Interviewer: The target is an Hpt domain-containing protein from an unclassified Halobacteriovorax, and its most distinctive surface feature here is a tyrosine on a helix, with an acidic loop nearby. Let me put both chains on the table.
Target: MIFVKADIDPELVSLIPDFIKYTLLDYEKLSSFYKLNDIGGMSSVCHTILGSAKSYGFFQLDQIVFNLQKALKDGDEDSLQKWFETLSRYAEFLKEQYC
Starting nanobody: QVQLVESGGGLVQPGGSLRLSCAASGSIFSSIIMGWYRQAPGKQRELVAHILNPRFLKYADSVKGRFTISRDNAKNTVYLQMNSLKPEDTAVYYCNEYRAYYDPENGGGRLTPSSWGQGTQVTVSS

This is the structural model for those sequences.
């Protein structure tokens, strides 16, 4: 997946710093649960991210986390690893573009 | 087509309170970021508060602790409770909604405001 910045109207740019901050904090929680193999914890954080990503125009984030959540529900460890690694690269992209 | 109707403005003394309402017609209200803006004469429009859900809400520094934004998704309505009003709060108040959609030409998403309504006047004076 090639990562692209969301196109945010200039009047709405002030909304984005808090969204990025909380998304990156949620990523850190998800990463901790992944290392512990805590499926319930991961699923809970996926729900949290999915509650806002699309509404803020971050459709790539929404797609990545949706697929991660699906892998959790299906018990698909190969997809779980794939989408978690994709999310980790996306988190670095967010840090580079918005931090 | 979504229409936004602001109401609840009026004349109030300093230290008083007002509750603004913004009624929306038709649309998927619960997944939309709602906001209140204000514009005083000769000044640029400024964000007062926005809300998606209880986790994602924010206030301008000038109104923190005095104003409270809330939404009732069953009524498609956003509220702004304004307490401890000051003369500098005098402005026309607008609500707006922000829609996100996929933009295949950019390969990403786009977040844009809707049309602005007429607003509701708030005047804080002795």
What meets that tyrosine, Y56?

Designer: Four binder residues: I33 in CDR1, L52 and F56 in CDR2, and L111 in CDR3. At the loop, the binder's R110 forms a salt bridge with the target's D7, and the backbones of G109 and L111 hydrogen-bond to D7. Everything we discuss, poses and outcomes alike, is computed from modelled complexes; none of it is measured. Numbers simply run along each chain, not by an antibody scheme.

Interviewer: Start with I33K/L111I. Is binding to the target worse or better with that pair?

Designer: Worse, and by a large margin in the predictions, so the starting design stays the incumbent. There, I33 lies against Y56, while L111 touches I8, L12 and Y56 as well as making its backbone bonds to D7 and D9. The mutant's model settles on no reliable pose, so its new contacts can't be read. A charged lysine probably suits the Y56 contact poorly, but the two replacements come together and the blame can't be divided.

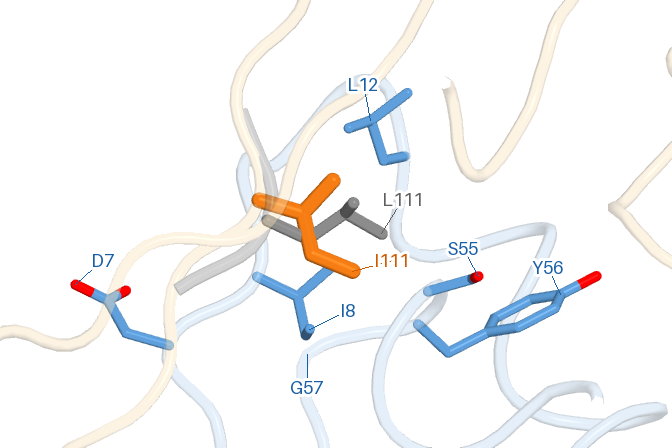
L111I, with the old side chain in gray, the new one in orange and target residues including I8, L12 and Y56 in blue; the variant is laid onto the earlier design's pose. Here and below, any dashes link polar atoms that lie close in one sampled model; a bond that most other predictions lack is treated as absent in the text.

Interviewer: Suppose someone swaps in G108T/R110I, both in CDR3. Is that an upgrade for binding?

Designer: Yes, a predicted upgrade, and this mutant becomes the incumbent. R110 starts with a salt bridge to D7; I110 gives that up but still touches D7. G108 has no steady target contact, whereas the side chain of T108 hydrogen-bonds to the backbone of K5. Elsewhere, the binder's Y37 gains a hydrogen bond to the backbone of E11. The new polar contacts may outweigh the lost charge pair, though nothing here separates the two replacements.

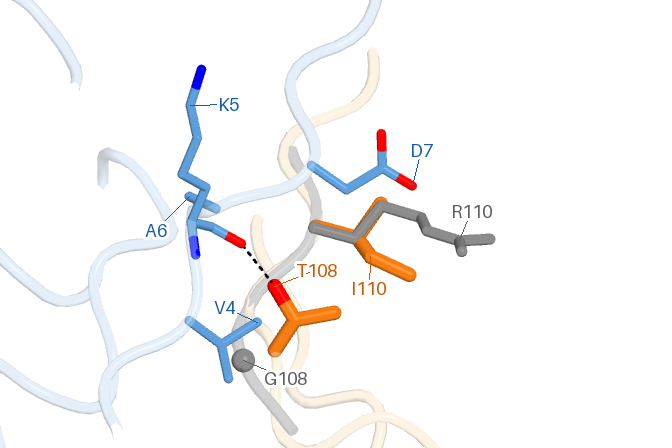
R110I and G108T beside target residues V4, K5, A6 and D7.

Interviewer: Next, A100T/G109N, also in CDR3. Is it likely to hurt the interaction with the target?

Designer: Yes, it is predicted to hurt it badly, and the incumbent stays. In the incumbent, A100 is a small residue against S55 and F59, and G109 bonds to D7 backbone to backbone. The mutant has no trustworthy pose to compare. Both replacements add bulk, which may be hard to fit at this contact, but which one does the damage is unknown.

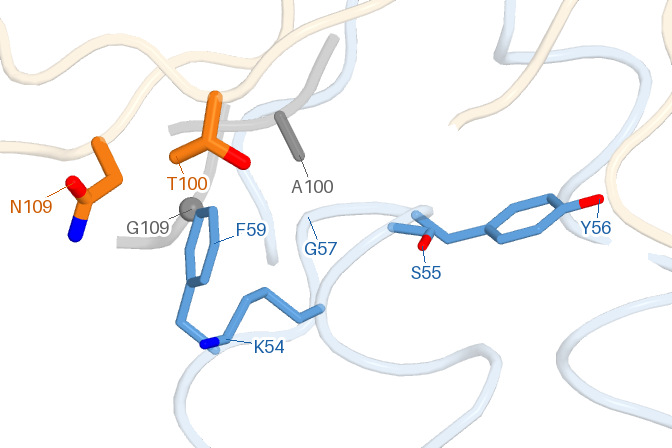
A100T and G109N near target residues S55, Y56, G57 and F59.

Interviewer: Should L111Y/P113V go into the affinity-maturation round?

Designer: No; it seems to undermine binding severely, going by the predictions, and the incumbent is kept. L111 is the residue that reaches I8, L12 and Y56 while its backbone holds D7 and D9. P113 sits further along CDR3, against D9 and L12. Again the model offers no dependable pose. Tyrosine is larger and more polar than leucine, which may not suit that mostly greasy contact, but P113V could share the blame.

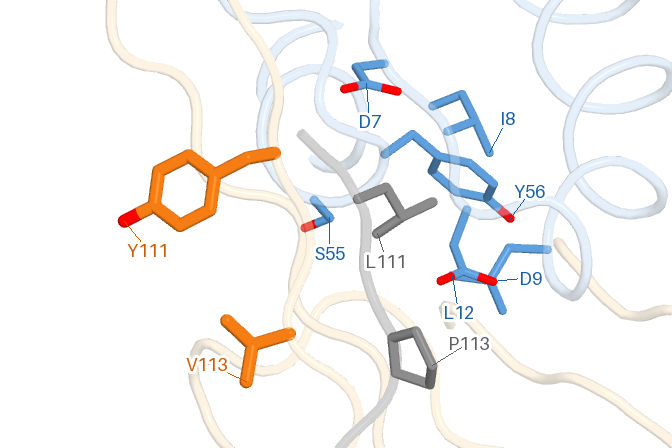
L111Y and P113V near target residues D7, D9, L12 and Y56, with the variant laid onto the earlier design's pose.

Interviewer: If Y102E/T108G is made, do you call the result a stronger or weaker binder?

Designer: Neither; it is predicted to be comparable, so the incumbent isn't replaced. Y102 in CDR3 lies against F59, and E102 still does. Returning position 108 to glycine removes the side-chain hydrogen bond to the backbone of K5, leaving only a passing contact with F59. N106 gains contact with V4, while P113 loses L12. These small gains and losses may roughly cancel. The result also warns against crediting T108 with too much.

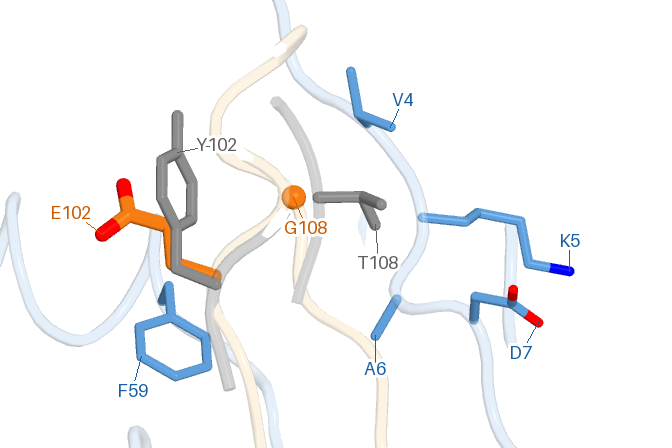
T108G and Y102E near target residues V4, K5, D7 and F59.

Interviewer: For Y98W/G107T, what is the direction of any change in binding?

Designer: Downward: predicted binding deteriorates, and the incumbent remains. Y98 in CDR3 touches the target's L12 and L15, and W98 touches the same two leucines. Position 107 has only glancing contact with V4 and Q60, as glycine or as threonine. The one listed loss is Y37's hydrogen bond to the backbone of E11. Tryptophan's extra size may fit less well, but the contacts don't prove it.

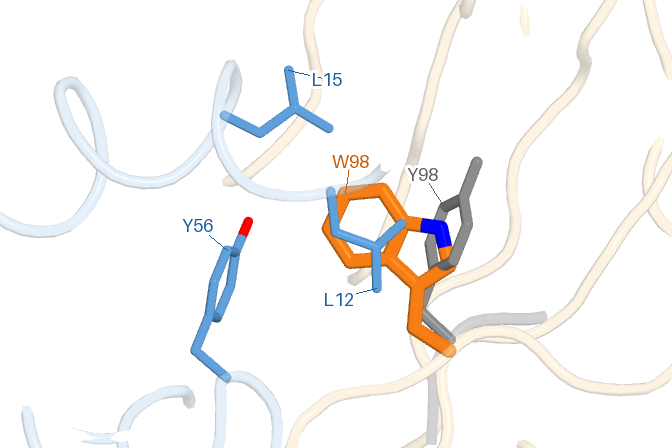
Y98W against target residues L12, L15 and Y56.

Interviewer: Is binding worse or better with L52S/I110Y?

Designer: Worse, according to the predictions, and the incumbent holds. L52 in CDR2 covers S52, S55 and Y56. S52 in the binder keeps only Y56, adding a hydrogen bond to it. Y110 still touches D7, as I110 does. K58 picks up L15 and Y98 picks up D9, but the hydrogen bonds from Y37 to E11 and from T108 to K5 disappear, as does P113's contact with L12. A small polar serine probably covers less of the target than leucine, though I110Y may contribute.

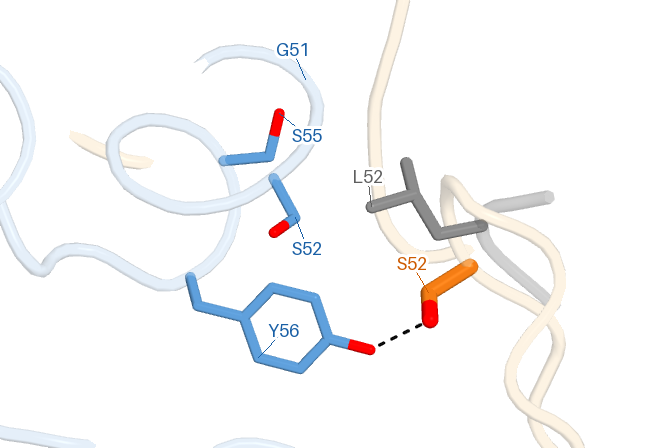
L52S beside target residues S52, S55 and Y56.

Interviewer: Suppose someone swaps in F56L/G109E. Upgrade?

Designer: No, a steep predicted downgrade, and the incumbent stays in place. F56 in CDR2 spans F19, Y22, S52 and Y56 on the target, so it has three aromatic neighbours. G109 supplies the backbone bond to D7. With no reliable pose for the mutant, only inference is left: E109 would bring a negative charge close to an aspartate, which is unfavorable. Losing the aromatic ring at 56 may matter too, and the pair can't be untangled.

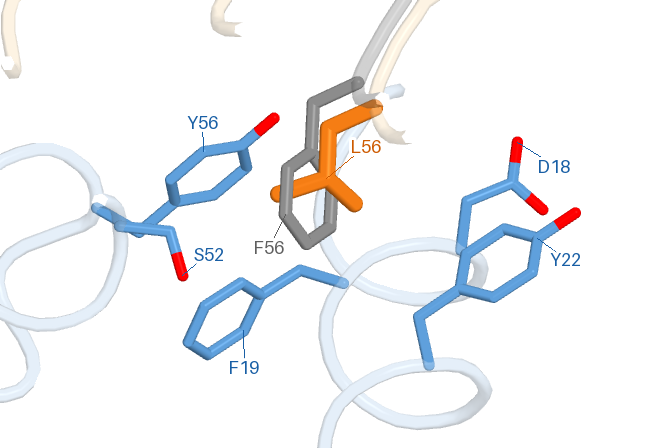
F56L near target residues F19, Y22, S52 and Y56.

Interviewer: And S31D/L111Q: is it likely to hurt the interaction?

Designer: Yes, the predictions say it hurts a great deal, so the incumbent is unchanged. S31 in CDR1 hydrogen-bonds to S55 through its backbone, and D31 keeps that bond. L111 changes far more: Q111 loses its contacts with I8, L12 and Y56 and its backbone bonds to D7 and D9, and its side chain bonds to the backbone of S55 instead. The whole pose shifts. G109's bond to D7 and T108's to K5 go, as does P113's contact with D9, while I33 gains S55 and K58 gains L15. A polar glutamine is probably a poor stand-in for leucine here.

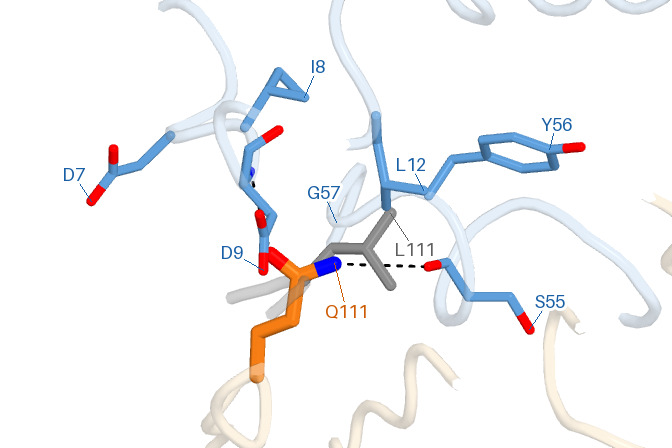
L111Q near target residues D7, D9, L12, S55 and Y56, with the old binder laid onto the new pose.

Interviewer: Should F56Y/N106K go into the affinity-maturation round?

Designer: Yes; it seems to boost binding in the predictions, and it becomes the new incumbent. Y56 in the binder keeps all four neighbours of F56: the target's F19, Y22, S52 and Y56. In CDR3, N106 only grazes V4, whereas K106 forms a salt bridge with D7. T108 also gains contacts with V4 and K5 and a hydrogen bond to the backbone of V4. A positive charge beside an aspartate is a plausible part of the gain, but F56Y arrives with it.

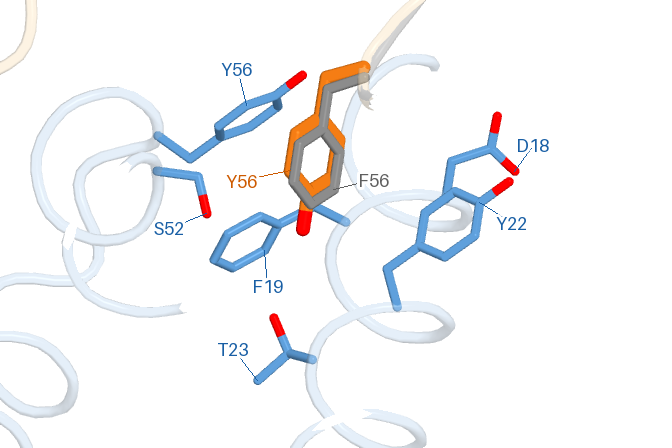
F56Y among target residues F19, Y22, S52 and Y56.

Interviewer: With Y98F/K106M, is the result a stronger or weaker binder?

Designer: Stronger, as predicted, and it takes over as the incumbent. F98 touches L12 and L15 just as Y98 does. M106 gives up the salt bridge with D7 but still touches that residue, and I110 loses its own contact there. Meanwhile K58 in CDR2 gains a salt bridge with D18. Phenylalanine, less polar than tyrosine, may suit the two leucines better. How much each replacement adds is unresolved.

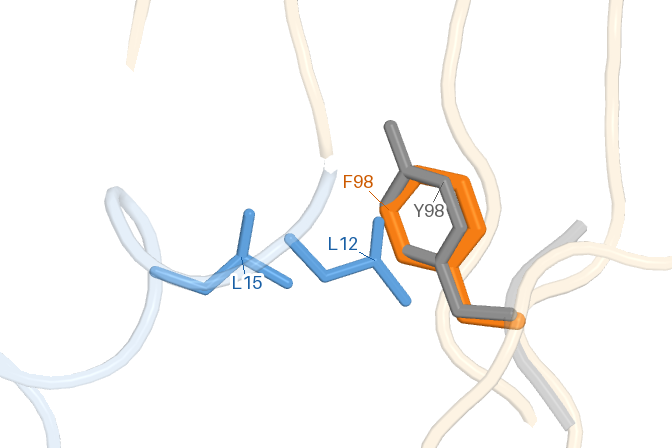
Y98F against target residues L12 and L15.

Interviewer: For F98L/G109H, which way does binding move?

Designer: Downward, and far: predicted binding deteriorates sharply, so the incumbent stays. F98 is the ring against L12 and L15, and G109 is the backbone partner of D7. The mutant gives no pose worth interpreting. Histidine puts a sizeable side chain where glycine has none, which may disturb that backbone contact. Leucine at 98 also loses the aromatic ring, so responsibility stays shared.

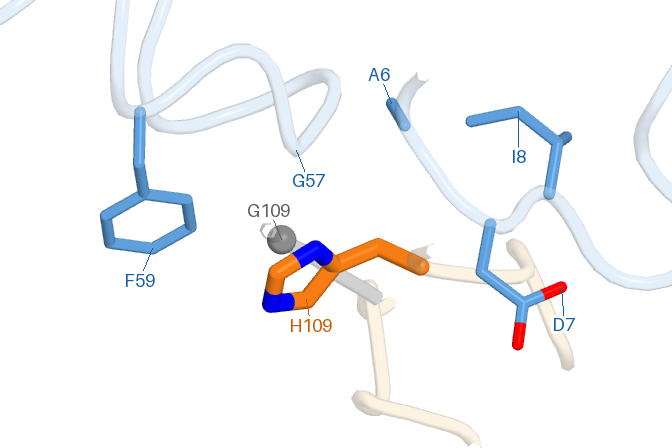
G109H near target residues A6, D7, G57 and F59, with the variant laid onto the earlier design's pose.

Interviewer: Is binding worse or better with Y56L/Y101S?

Designer: Worse, the predictions say, and the incumbent is retained. The binder's Y56 touches F19, Y22, S52 and Y56; L56 keeps only F19 and Y56. Position 101 in CDR3 has just a slight contact with F59, before and after. K58 also loses its salt bridge with D18. The smaller, non-aromatic leucine probably covers this patch less well, though Y101S can't be cleared.

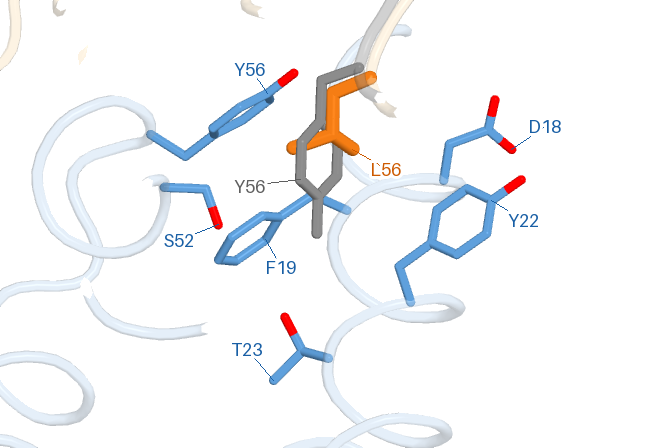
Y56L near target residues F19, Y22, S52 and Y56.

Interviewer: Suppose someone swaps in Y56F/Y102R. An upgrade?

Designer: No, a large predicted downgrade, with the incumbent kept. Yet F56 retains every contact of Y56, and R102 still lies against F59 as Y102 does. T108 shifts, gaining A6 and D7 but losing V4 and its side-chain bond to the backbone of K5. Those changes don't account for so large a drop, and the pair leaves open which replacement matters more.

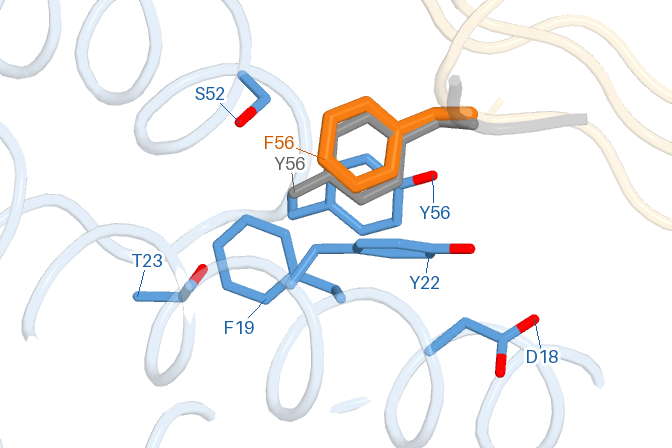
Y56F among target residues F19, Y22, S52 and Y56.

Interviewer: Is I33V/A100Y likely to hurt the interaction?

Designer: Yes, severely, by prediction, and the incumbent stands. I33 now touches L15, S55 and Y56, and A100 sits against S55 and F59. The mutant yields no confident placement. Tyrosine is much bulkier than alanine and may not fit there, while valine is only slightly smaller than isoleucine. That makes A100Y the likelier culprit, but it isn't isolated.

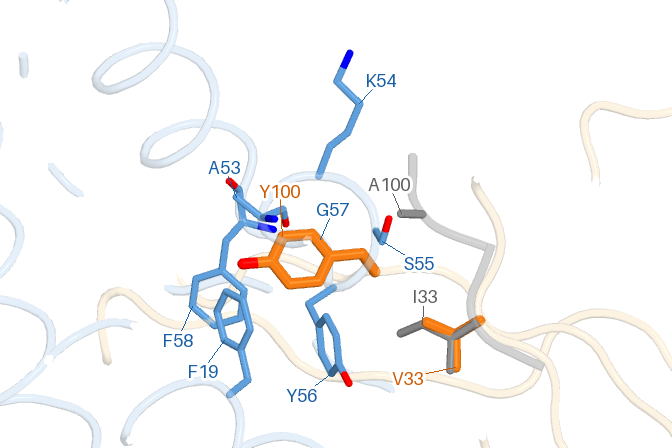
A100Y and I33V near target residues S55, Y56, G57 and F58, with the variant laid onto the earlier design's pose.

Interviewer: Should L52T/G109Y go into the affinity-maturation round?

Designer: No; it seems to undermine binding heavily in the predictions, and the incumbent survives. L52 covers S52, S55 and Y56, and G109 holds D7 through its backbone. No usable pose emerges. Threonine is smaller and more polar than leucine, and tyrosine is far bulkier than glycine, so either could plausibly be at fault.

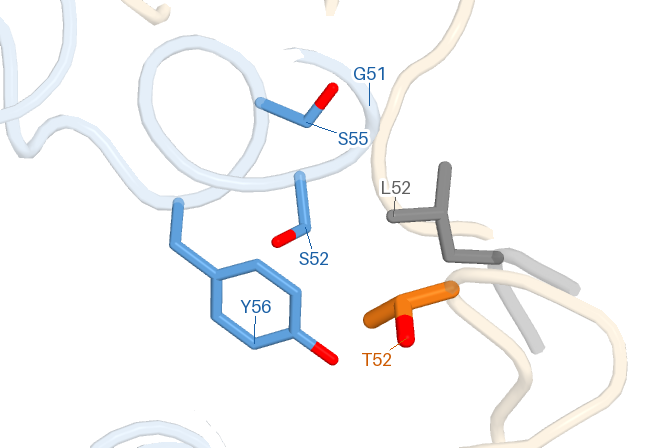
L52T beside target residues G51, S52, S55 and Y56, with the variant laid onto the earlier design's pose.

Interviewer: So which design finishes as the overall best?

Designer: The Y98F/K106M mutant, which also carries G108T, R110I and F56Y from earlier. Against the starting design it has F56Y, Y98F, N106M, G108T and R110I, and it is predicted to be far better.
Final design: QVQLVESGGGLVQPGGSLRLSCAASGSIFSSIIMGWYRQAPGKQRELVAHILNPRYLKYADSVKGRFTISRDNAKNTVYLQMNSLKPEDTAVYYCNEFRAYYDPEMGTGILTPSSWGQGTQVTVSS

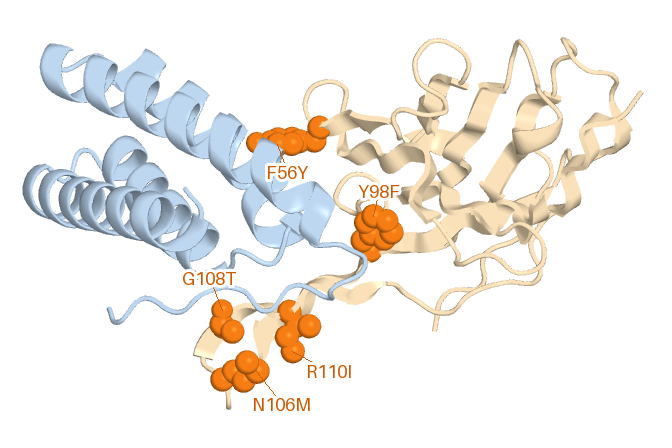
The whole final complex, with the target in pale blue, the binder in pale orange and the side chains that differ from the start as orange spheres.

Interviewer: What does this target want from a binder, then?

Designer: The predictions favor a greasy, well-fitted surface around the target's Y56, joined to a backbone grip on D7. Leucine at 111 looks central: isoleucine, tyrosine and glutamine all accompany large losses. Glycine at 109 looks just as sensitive, since asparagine, glutamate, histidine and tyrosine all do the same. Every one of those mutants carries a second replacement, so the pattern is strong but not proof.

In CDR2, keep leucine at 52, where serine and threonine both come with losses, and an aromatic at 56. Tyrosine is in the best design there, leucine fares poorly twice, and the phenylalanine result is clouded by Y102R. At 98, phenylalanine looks best against L12 and L15; tryptophan and leucine both sit in weaker mutants. Keep isoleucine at 33 and small alanine at 100, with the same caution about paired replacements.

Near D7, charge is helpful but not essential: the best design has methionine at 106 and isoleucine at 110. Threonine at 108 is reasonable but unproven, because the mutant that returns it to glycine comes out about even. At 102, glutamate is tolerated in that same mutant, while arginine appears in a much weaker one. Above all, avoid bulk at 109 and 100, and polar substitutes for the leucines at 52 and 111.